Nanobody edits against a bacterial Zn-ribbon-containing protein

An arginine, with its long stem and positively charged tip, stood out at this site, just past the short loop joining two helices. The target was a bacterial Zn-ribbon-containing protein, possibly a single domain of it, and the binder was a 119-residue nanobody. Nothing was tested at the bench, so all structures and binding effects here are a model's predictions.

Target sequence: MKTLGSFINKKTLSRGVVIDQQSVFYVFQIVIKDEYGRQGLENIVPISFRDRKIFLKTGSSFWENEILLKRKQIVAKINKEIGGEEIMDVVISQ

Starting nanobody: QVQLAETGGGLVQPGGARTLSCAASESLYSIYNTGWYRQAPGKPRELVAEITSRGRTFYGDSLKGRFTISRDNAANTVNLQMNNLAPEDTALYYCNADRLTPPGLQDYWGQGTQVTVSS

Backbone model:
């Protein structure tokens, strides 16, 4: 059985850990599926990772509000799964 | 490849109770969300209940707290306790398991078990 860690690709540098976008998206999706179930995963889609922020698209204003309500907690859960403080924020895009 | 087998369906009188069980061919612990869906004739399949790999539960809006999902990791089963059954609960009930691995969601369904509520 593969663990969560086997799908995370990161590299340690002198000023911190660097993690690629695929790994960030995977951890984001795992957190969303656990927080909101299958419907959340289908309606909250990560589209880019830059400047330590995950940009995402939602299927409705309901899902925007859900994310905004739990924004800080979601960021904390993602960072916990990554094993560092790699993510500063999640940002809802058009 | 996960294979799922539902048991526990059958004929039930209104107001009755029934437990559905879903046996999995491999361990569901830690990486699968699992759940129950149902489909009545002529209607779309709908969520009944979902339990995440970490144990968080979600229920369909129309169930009014009458149904409870649980997972037995030792027995490798996912169970649905249904109480106070009514004719509108008549449907084919499907077990589902999914896991998220790159590049996407892997999704598995059982063949379903019929629950019929009639006086």
């Amino acid at each position: 059985m593969k663990t969560l860690g086997s799908f995370i690709n990161k590299k340690t540098l002198s000023r911190g850990v660097v993690i690629d976008q695929q790994s960030v998206f995977y951890v984001f999706q795992i957190v969303i599926k656990d927080e909101y179930g299958r419907q959340g995963l289908e309606n909250i889609v990560p589209i880019s990772f830059r400047d330590r922020k995950i940009f995402l698209k939602t299927g409705s204003s309901f899902w925007e509000n859900e994310i905004l309500l739990k924004r800080k907690q979601i960021v904390a859960k993602i960072n916990k799964e990554i094993g560092g403080e790699e993510i500063m924020d999640v940002v809802i895009s058009q | 490849q996960v294979q799922l087998a539902e048991t526990g369906g059958g004929l039930v009188q209104p107001g009755g109770a029934r437990t559905l069980s879903c046996a999995a061919s491999e361990s569901l612990y830690s990486i699968y969300n699992t759940g129950w869906y149902r489909q009545a004739p002529g209607k779309p399949r709908e969520l009944v209940a979902e339990i995440t790999s970490r144990g968080r539960t979600f229920y369909g809006d129309s169930l009014k707290g009458r149904f409870t999902i649980s997972r037995d990791n030792a027995a490798n089963t996912v169970n649905l306790q249904m109480n106070n059954l009514a004719p509108e609960d008549t449907a084919l009930y499907y077990c589902n398991a999914d896991r998220l691995t790159p590049p996407g969601l892997q999704d598995y369904w059982g063949q379903g078990t019929q629950v019929t509520v009639s006086s």

Numbering is sequential along each chain and follows no antibody scheme. The arginine was the target's Arg38. At the start, the binder's CDR3 reached it and the helix carrying the target's Lys33, while CDR2 lay along the target's Asp34 to Gly37. Each trial was made on, and compared with, the best design so far, called the working design.

Trial 1 combined E50W and L105D. In CDR2, Glu50 had rested on the target's Gly37 and hydrogen-bonded to the Arg38 backbone; in CDR3, Leu105 had lain against the target's Lys33 and Leu41. After these edits, the binder showed a large loss in predicted affinity. No reliable binding pose emerged, so new contacts could not be read. A bulky ring replacing a hydrogen-bonding group, or a charge beside a leucine, could each have been responsible.

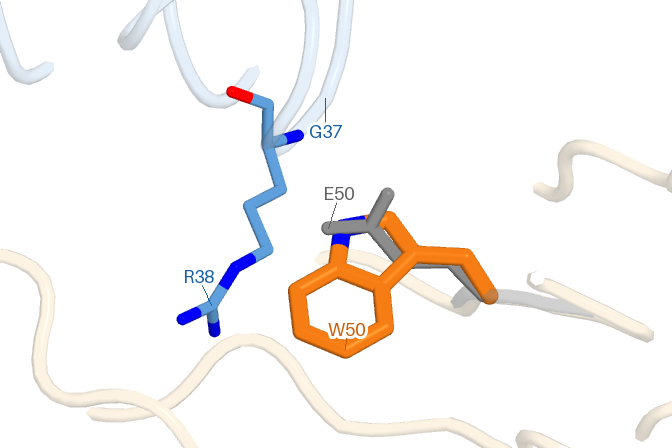
E50W laid onto the earlier design's pose near the target's Gly37 and Arg38, with the old side chain gray, the new one orange and target residues blue. Throughout, dashed lines are the polar contacts of just the one model drawn; the text counts only contacts that most of the models share.

Trial 2 paired I31G with Q106I. Ile31 in CDR1 had only grazed the target's Lys2, and Gln106 in CDR3 had no lasting contact. Modelled against the target, the variant gained affinity, and it became the working design. Gly31 brushed the target's Lys33, Ile106 made no lasting contact, and the binder's Asn33 added a hydrogen bond to the Lys33 backbone. Glycine may have let CDR1 settle closer, but neither edit was tested alone.

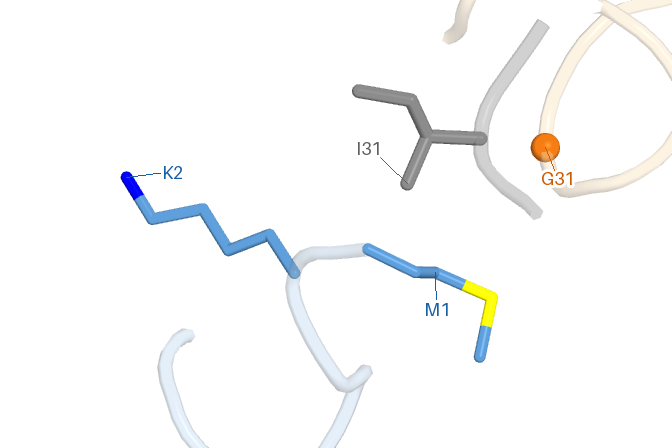
I31G, with the target's Met1 and Lys2.

Trial 3 made D98F in CDR3, where the aspartate had formed salt bridges with the target's Lys33 and Arg38. The predicted binding verdict was strongly favorable, and the edit was carried forward. Phe98 packed against both residues and the target's Leu41. The binder also gained hydrogen bonds from the Gly31 backbone to Lys33, and from Tyr37 and Asn96 to Arg38. Lysine and arginine have long hydrocarbon stems, and the ring probably covered these while leaving the charged tips to other partners.

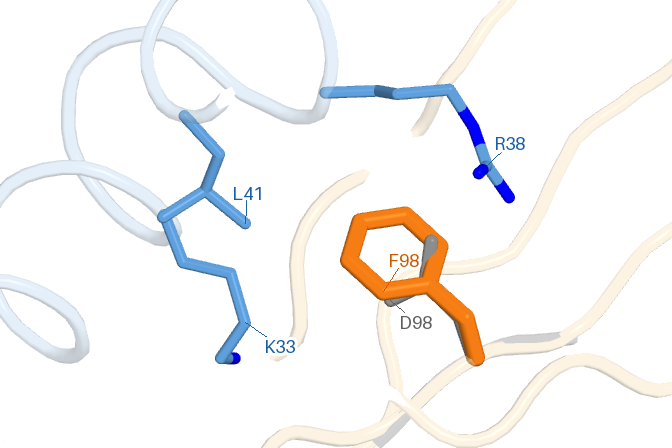
D98F, with the target's Lys33, Arg38 and Leu41.

Trial 4 tried S30R at a CDR1 serine with no persistent target contact. Predicted affinity stayed level with the working design, which was kept. The arginine found no steady partner either, which likely explained the indifference.

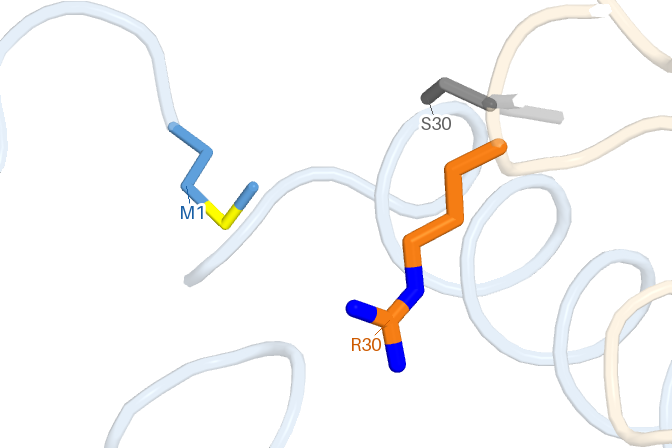
S30R, with the target's Met1.

Trial 5 made F98N, replacing the ring that lay against the target's Lys33, Arg38 and Leu41. The variant scored a large loss in computed affinity. Asn98 hydrogen-bonded to Lys33 through both backbone and side chain, but the ring's packing was gone, as were the bonds from the binder's Gly31 and Asn96. New polar contacts apparently could not make up for the uncovered surface.

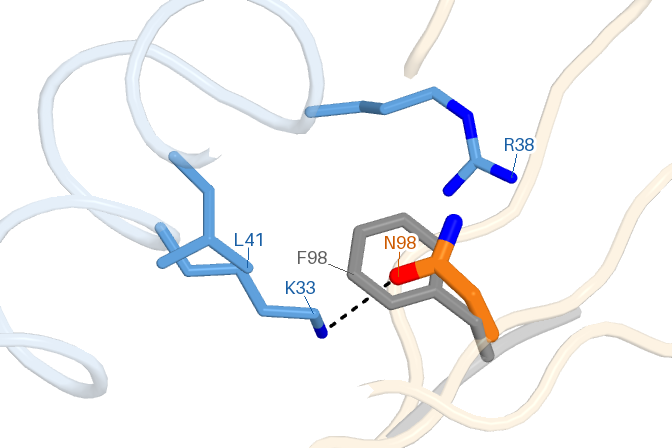
F98N, with the target's Lys33, Arg38 and Leu41.

Trial 6 combined T52F and R54P in CDR2. Both old residues had packed against the target's Asp34, and Arg54 had formed salt bridges with it and the target's Glu81. For this pair, the modelled verdict was unfavorable. Phe52 spread across the target's Asp34 to Gly37, but Pro54 held no contact, and the binder's Ser53 and Gly31 lost hydrogen bonds. The missing salt bridges, a stiffened loop or the added bulk could have been the cost.

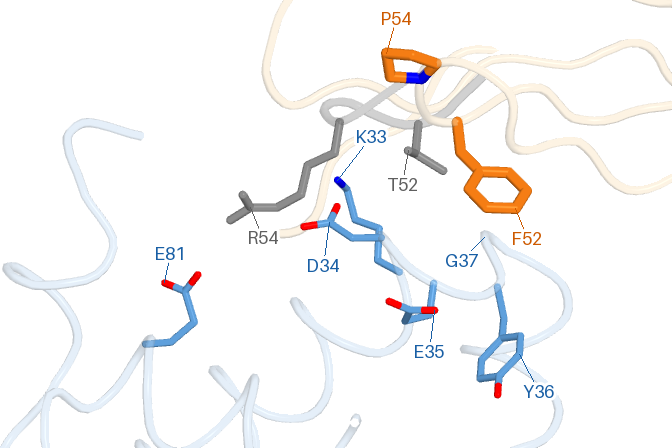
T52F and R54P, with the target's Lys33 to Gly37 and Glu81.

Trial 7 made L100V in CDR3, where the leucine had touched the target's Gln29, Ile30, Lys33 and Leu41. The binder was predicted to hold about the same affinity, and the working design stood. Val100 kept the first three contacts and traded Leu41 for the target's Tyr26, while the binder's Leu105 took up Leu41. Either hydrophobic side chain seemed to suit this helix face.

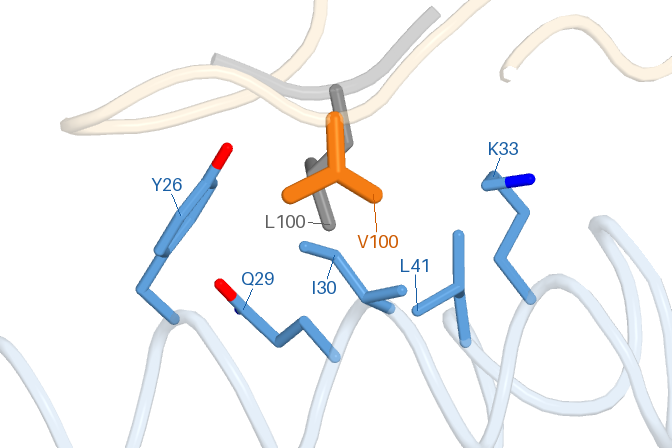
L100V, with the target's Tyr26, Gln29, Ile30, Lys33 and Leu41.

Trial 8 reversed a CDR2 charge with R56E. Arg56 had formed a salt bridge with the target's Glu35. Against the target, the variant showed essentially no change in computed affinity, and it was not kept. Glu56 merely skimmed the target's Asp34. The bridge was probably worth little, as is common for ion pairs exposed to water.

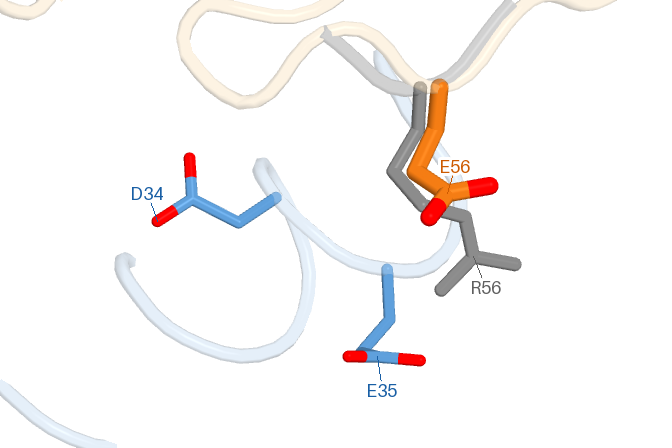
R56E, with the target's Asp34 and Glu35.

Trial 9 paired S53D with F58P, both in CDR2. Ser53 had hydrogen-bonded to the target's Lys33 and Asp34, and Phe58 had leaned on the target's Tyr36. The predicted verdict was neutral, so neither edit was adopted. Asp53 formed a salt bridge with Lys33 but sat near the like charge of Asp34, while Pro58 touched the target's Glu35 and Tyr36. Gains and costs may have cancelled.

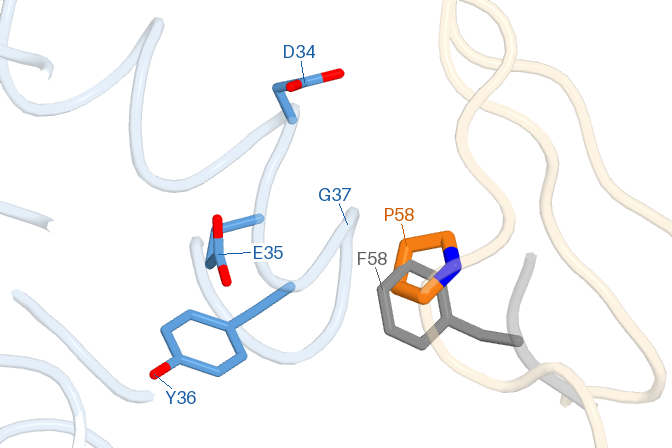
F58P, with the target's Asp34, Glu35, Tyr36 and Gly37.

Trial 10 made F98E, putting an acid where the ring had contacted the target's Lys33, Arg38 and Leu41. After this edit, predicted affinity fell far below that of the working design. Glu98 formed a salt bridge with Arg38, but the binder's Gly31, Tyr37 and Asn96 all lost their hydrogen bonds. As with the original aspartate, matching the charge appeared to be worth much less than packing.

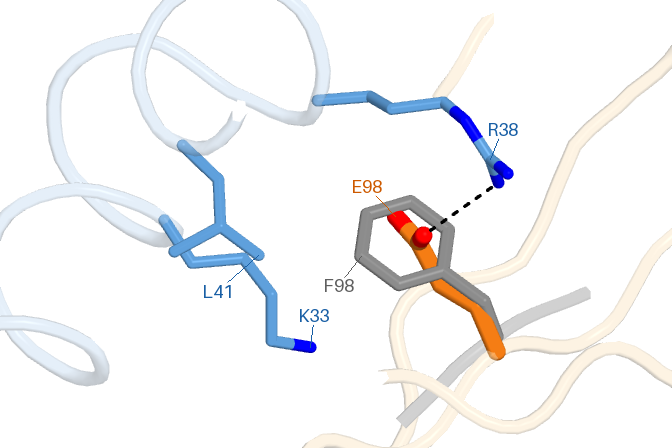
F98E, with the target's Lys33, Arg38 and Leu41.

Trial 11 combined L100V with T101M in CDR3. Leu100 had rested on the target's Gln29, Ile30, Lys33 and Leu41, and Thr101 had just reached the target's Tyr26. The variant's modelled affinity was about unchanged, and the working design stayed. Val100 again swapped Leu41 for Tyr26, and Met101 made no stable contact. Since L100V alone was also neutral, the methionine seemed to add nothing.

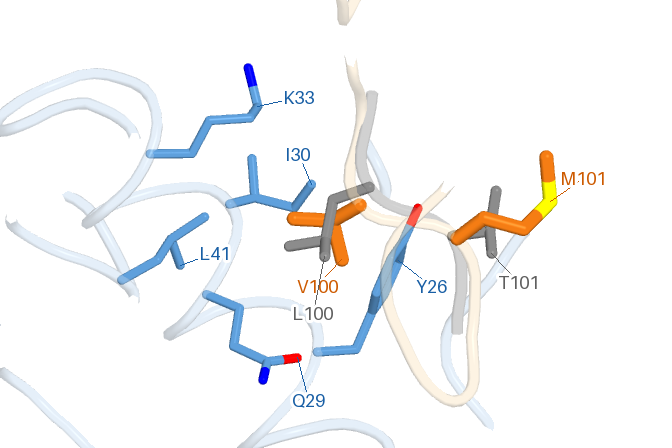
L100V and T101M, with the target's Tyr26, Gln29, Ile30, Lys33 and Leu41.

Trial 12 made F98A, cutting the side chain that met the target's Lys33, Arg38 and Leu41 down to a methyl group. The computed verdict was strongly unfavorable. Ala98 hardly reached Arg38, although the surrounding hydrogen bonds survived. This suggested that the ring's own packing mattered, and that simply removing the aspartate had not produced the earlier gain.

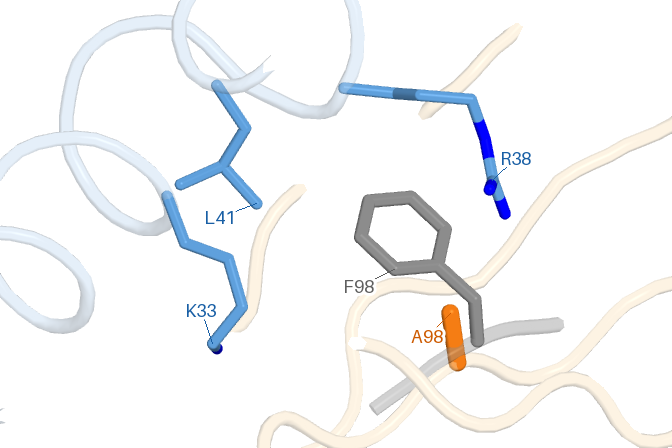
F98A, with the target's Lys33, Arg38 and Leu41.

Trial 13 paired N33D with F58H. In CDR1, Asn33 had packed against the target's Lys33 and hydrogen-bonded to its side chain and backbone; Phe58 had touched the target's Tyr36. With both edits, the binder lost predicted affinity. Asp33 exchanged those hydrogen bonds for a salt bridge, and His58 bonded to the backbone of the target's Asp34 and Gly37. Meanwhile the binder's Gly31 and Ser53 lost hydrogen bonds, and Phe98 left the target's Leu41. Disturbance around Lys33 was a plausible cause, though the edits were not separated.

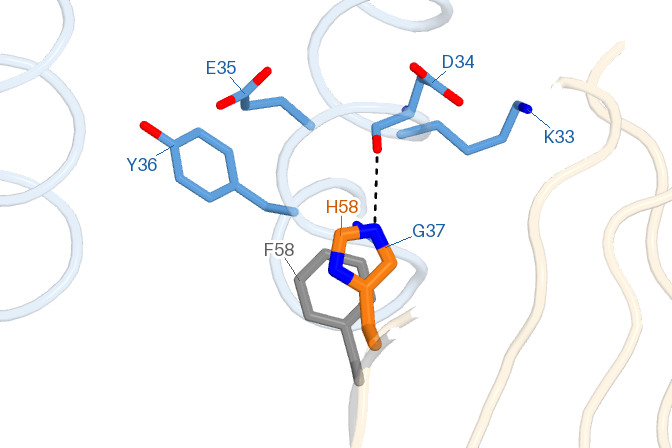
F58H, with the target's Lys33 to Gly37.

Trial 14 made S30K at the CDR1 serine that lacked a steady partner. Modelling of the variant gave much the same affinity, and the serine was retained. Like arginine before it, lysine formed no lasting contact, so the position probably lay outside the useful interface.

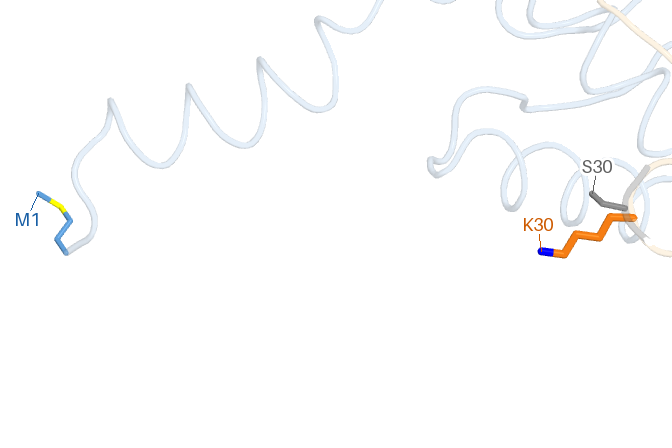
S30K, with the target's Met1.

Trial 15 made F58W in CDR2, where the phenylalanine had lain against the target's Tyr36. Here the predicted binding verdict was favorable, and the variant became the working design. Trp58 kept that packing and added a hydrogen bond to the backbone of the target's Glu35. Tryptophan's ring carries an NH donor that phenylalanine lacks, which likely let one side chain do both jobs.

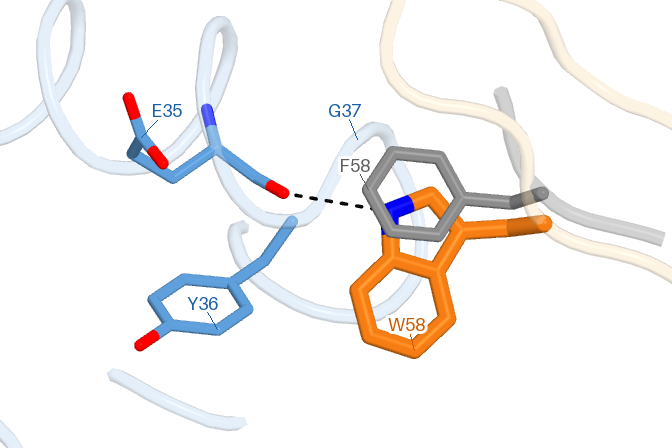
F58W, with the target's Glu35, Tyr36 and Gly37.

Trial 16 combined G31S and L105A. The Gly31 backbone had hydrogen-bonded to the target's Lys33, and Leu105 had lightly touched the target's Arg38 and Leu41. Afterward, the binder's computed affinity was lower than the working design's. Ser31 preserved the backbone bond, while Ala105 lost touch with the target. These small contact changes did not clearly explain the loss or assign it to either edit.

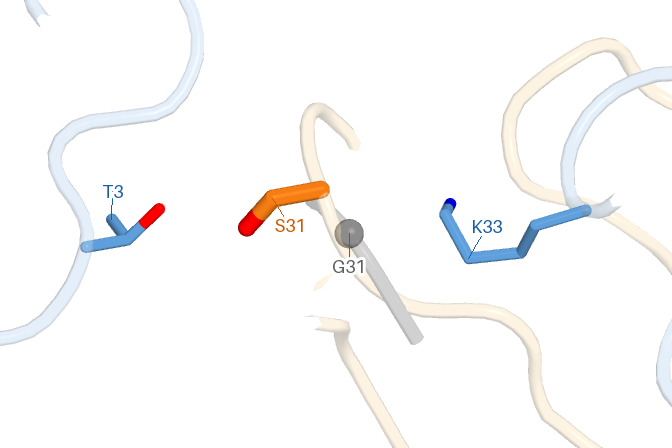
G31S, with the target's Thr3 and Lys33.

Trial 17 made F98V, placing a branched hydrophobic residue where the ring had packed on the target's Lys33, Arg38 and Leu41. The variant suffered a large loss in predicted affinity. Val98 only brushed Arg38, the binder's Tyr37 lost its bond to that residue, and the binder's Asn33 lost its packing and side-chain bond with Lys33. Hydrophobicity without the ring's reach seemed insufficient.

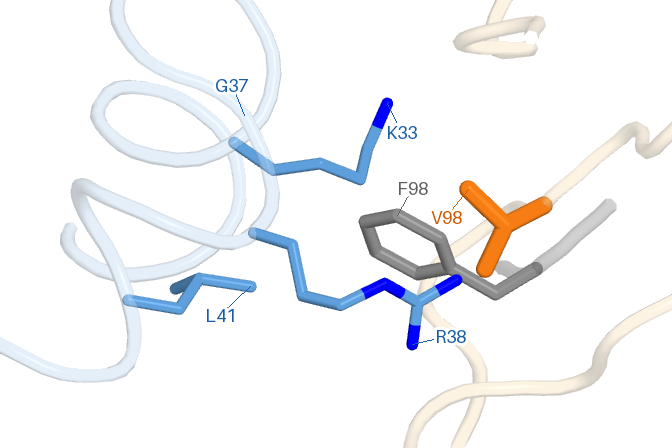
F98V, with the target's Lys33, Gly37, Arg38 and Leu41.

The best design overall came from trial 15 and carried I31G, F58W, D98F and Q106I. It was predicted to bind far better than the starting nanobody, with a confidently modelled interface.

Final nanobody: QVQLAETGGGLVQPGGARTLSCAASESLYSGYNTGWYRQAPGKPRELVAEITSRGRTWYGDSLKGRFTISRDNAANTVNLQMNNLAPEDTALYYCNAFRLTPPGLIDYWGQGTQVTVSS

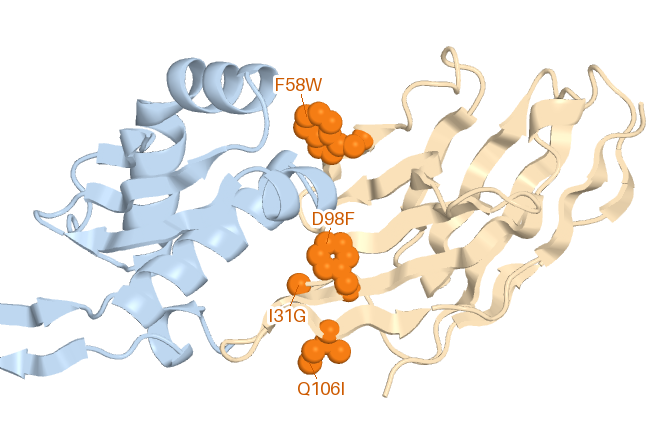
The whole final complex, with the target pale blue, the binder pale orange and side chains that differ from the start as orange spheres.

Above all, the predictions favored an aromatic ring at binder position 98, lying against the target's Lys33, Arg38 and Leu41. Aspartate, glutamate, asparagine, alanine and valine were all far poorer, and no other aromatic was tried. Polar partners surrounded the ring: the binder's Gly31, Asn33 and Ser53 bonded to the target's Lys33, and its Tyr37, Glu50, Asn96 and Asp107 to the target's Arg38. The models also favored tryptophan at binder position 58, packing on the target's Tyr36 and bonding to the Glu35 backbone. Leucine or valine served at binder position 100, against the target's Gln29 and Ile30, while the binder's Pro102, never varied, covered the target's Phe7 and Tyr26.

The edits tried at binder positions 30, 56 and 101 made little predicted difference. The pairs E50W with L105D, T52F with R54P, N33D with F58H, and G31S with L105A were disfavored, though no single member could be blamed. The clearest thing to avoid was giving up the ring at position 98 for a salt bridge or a smaller side chain, however inviting the target's positive charges looked.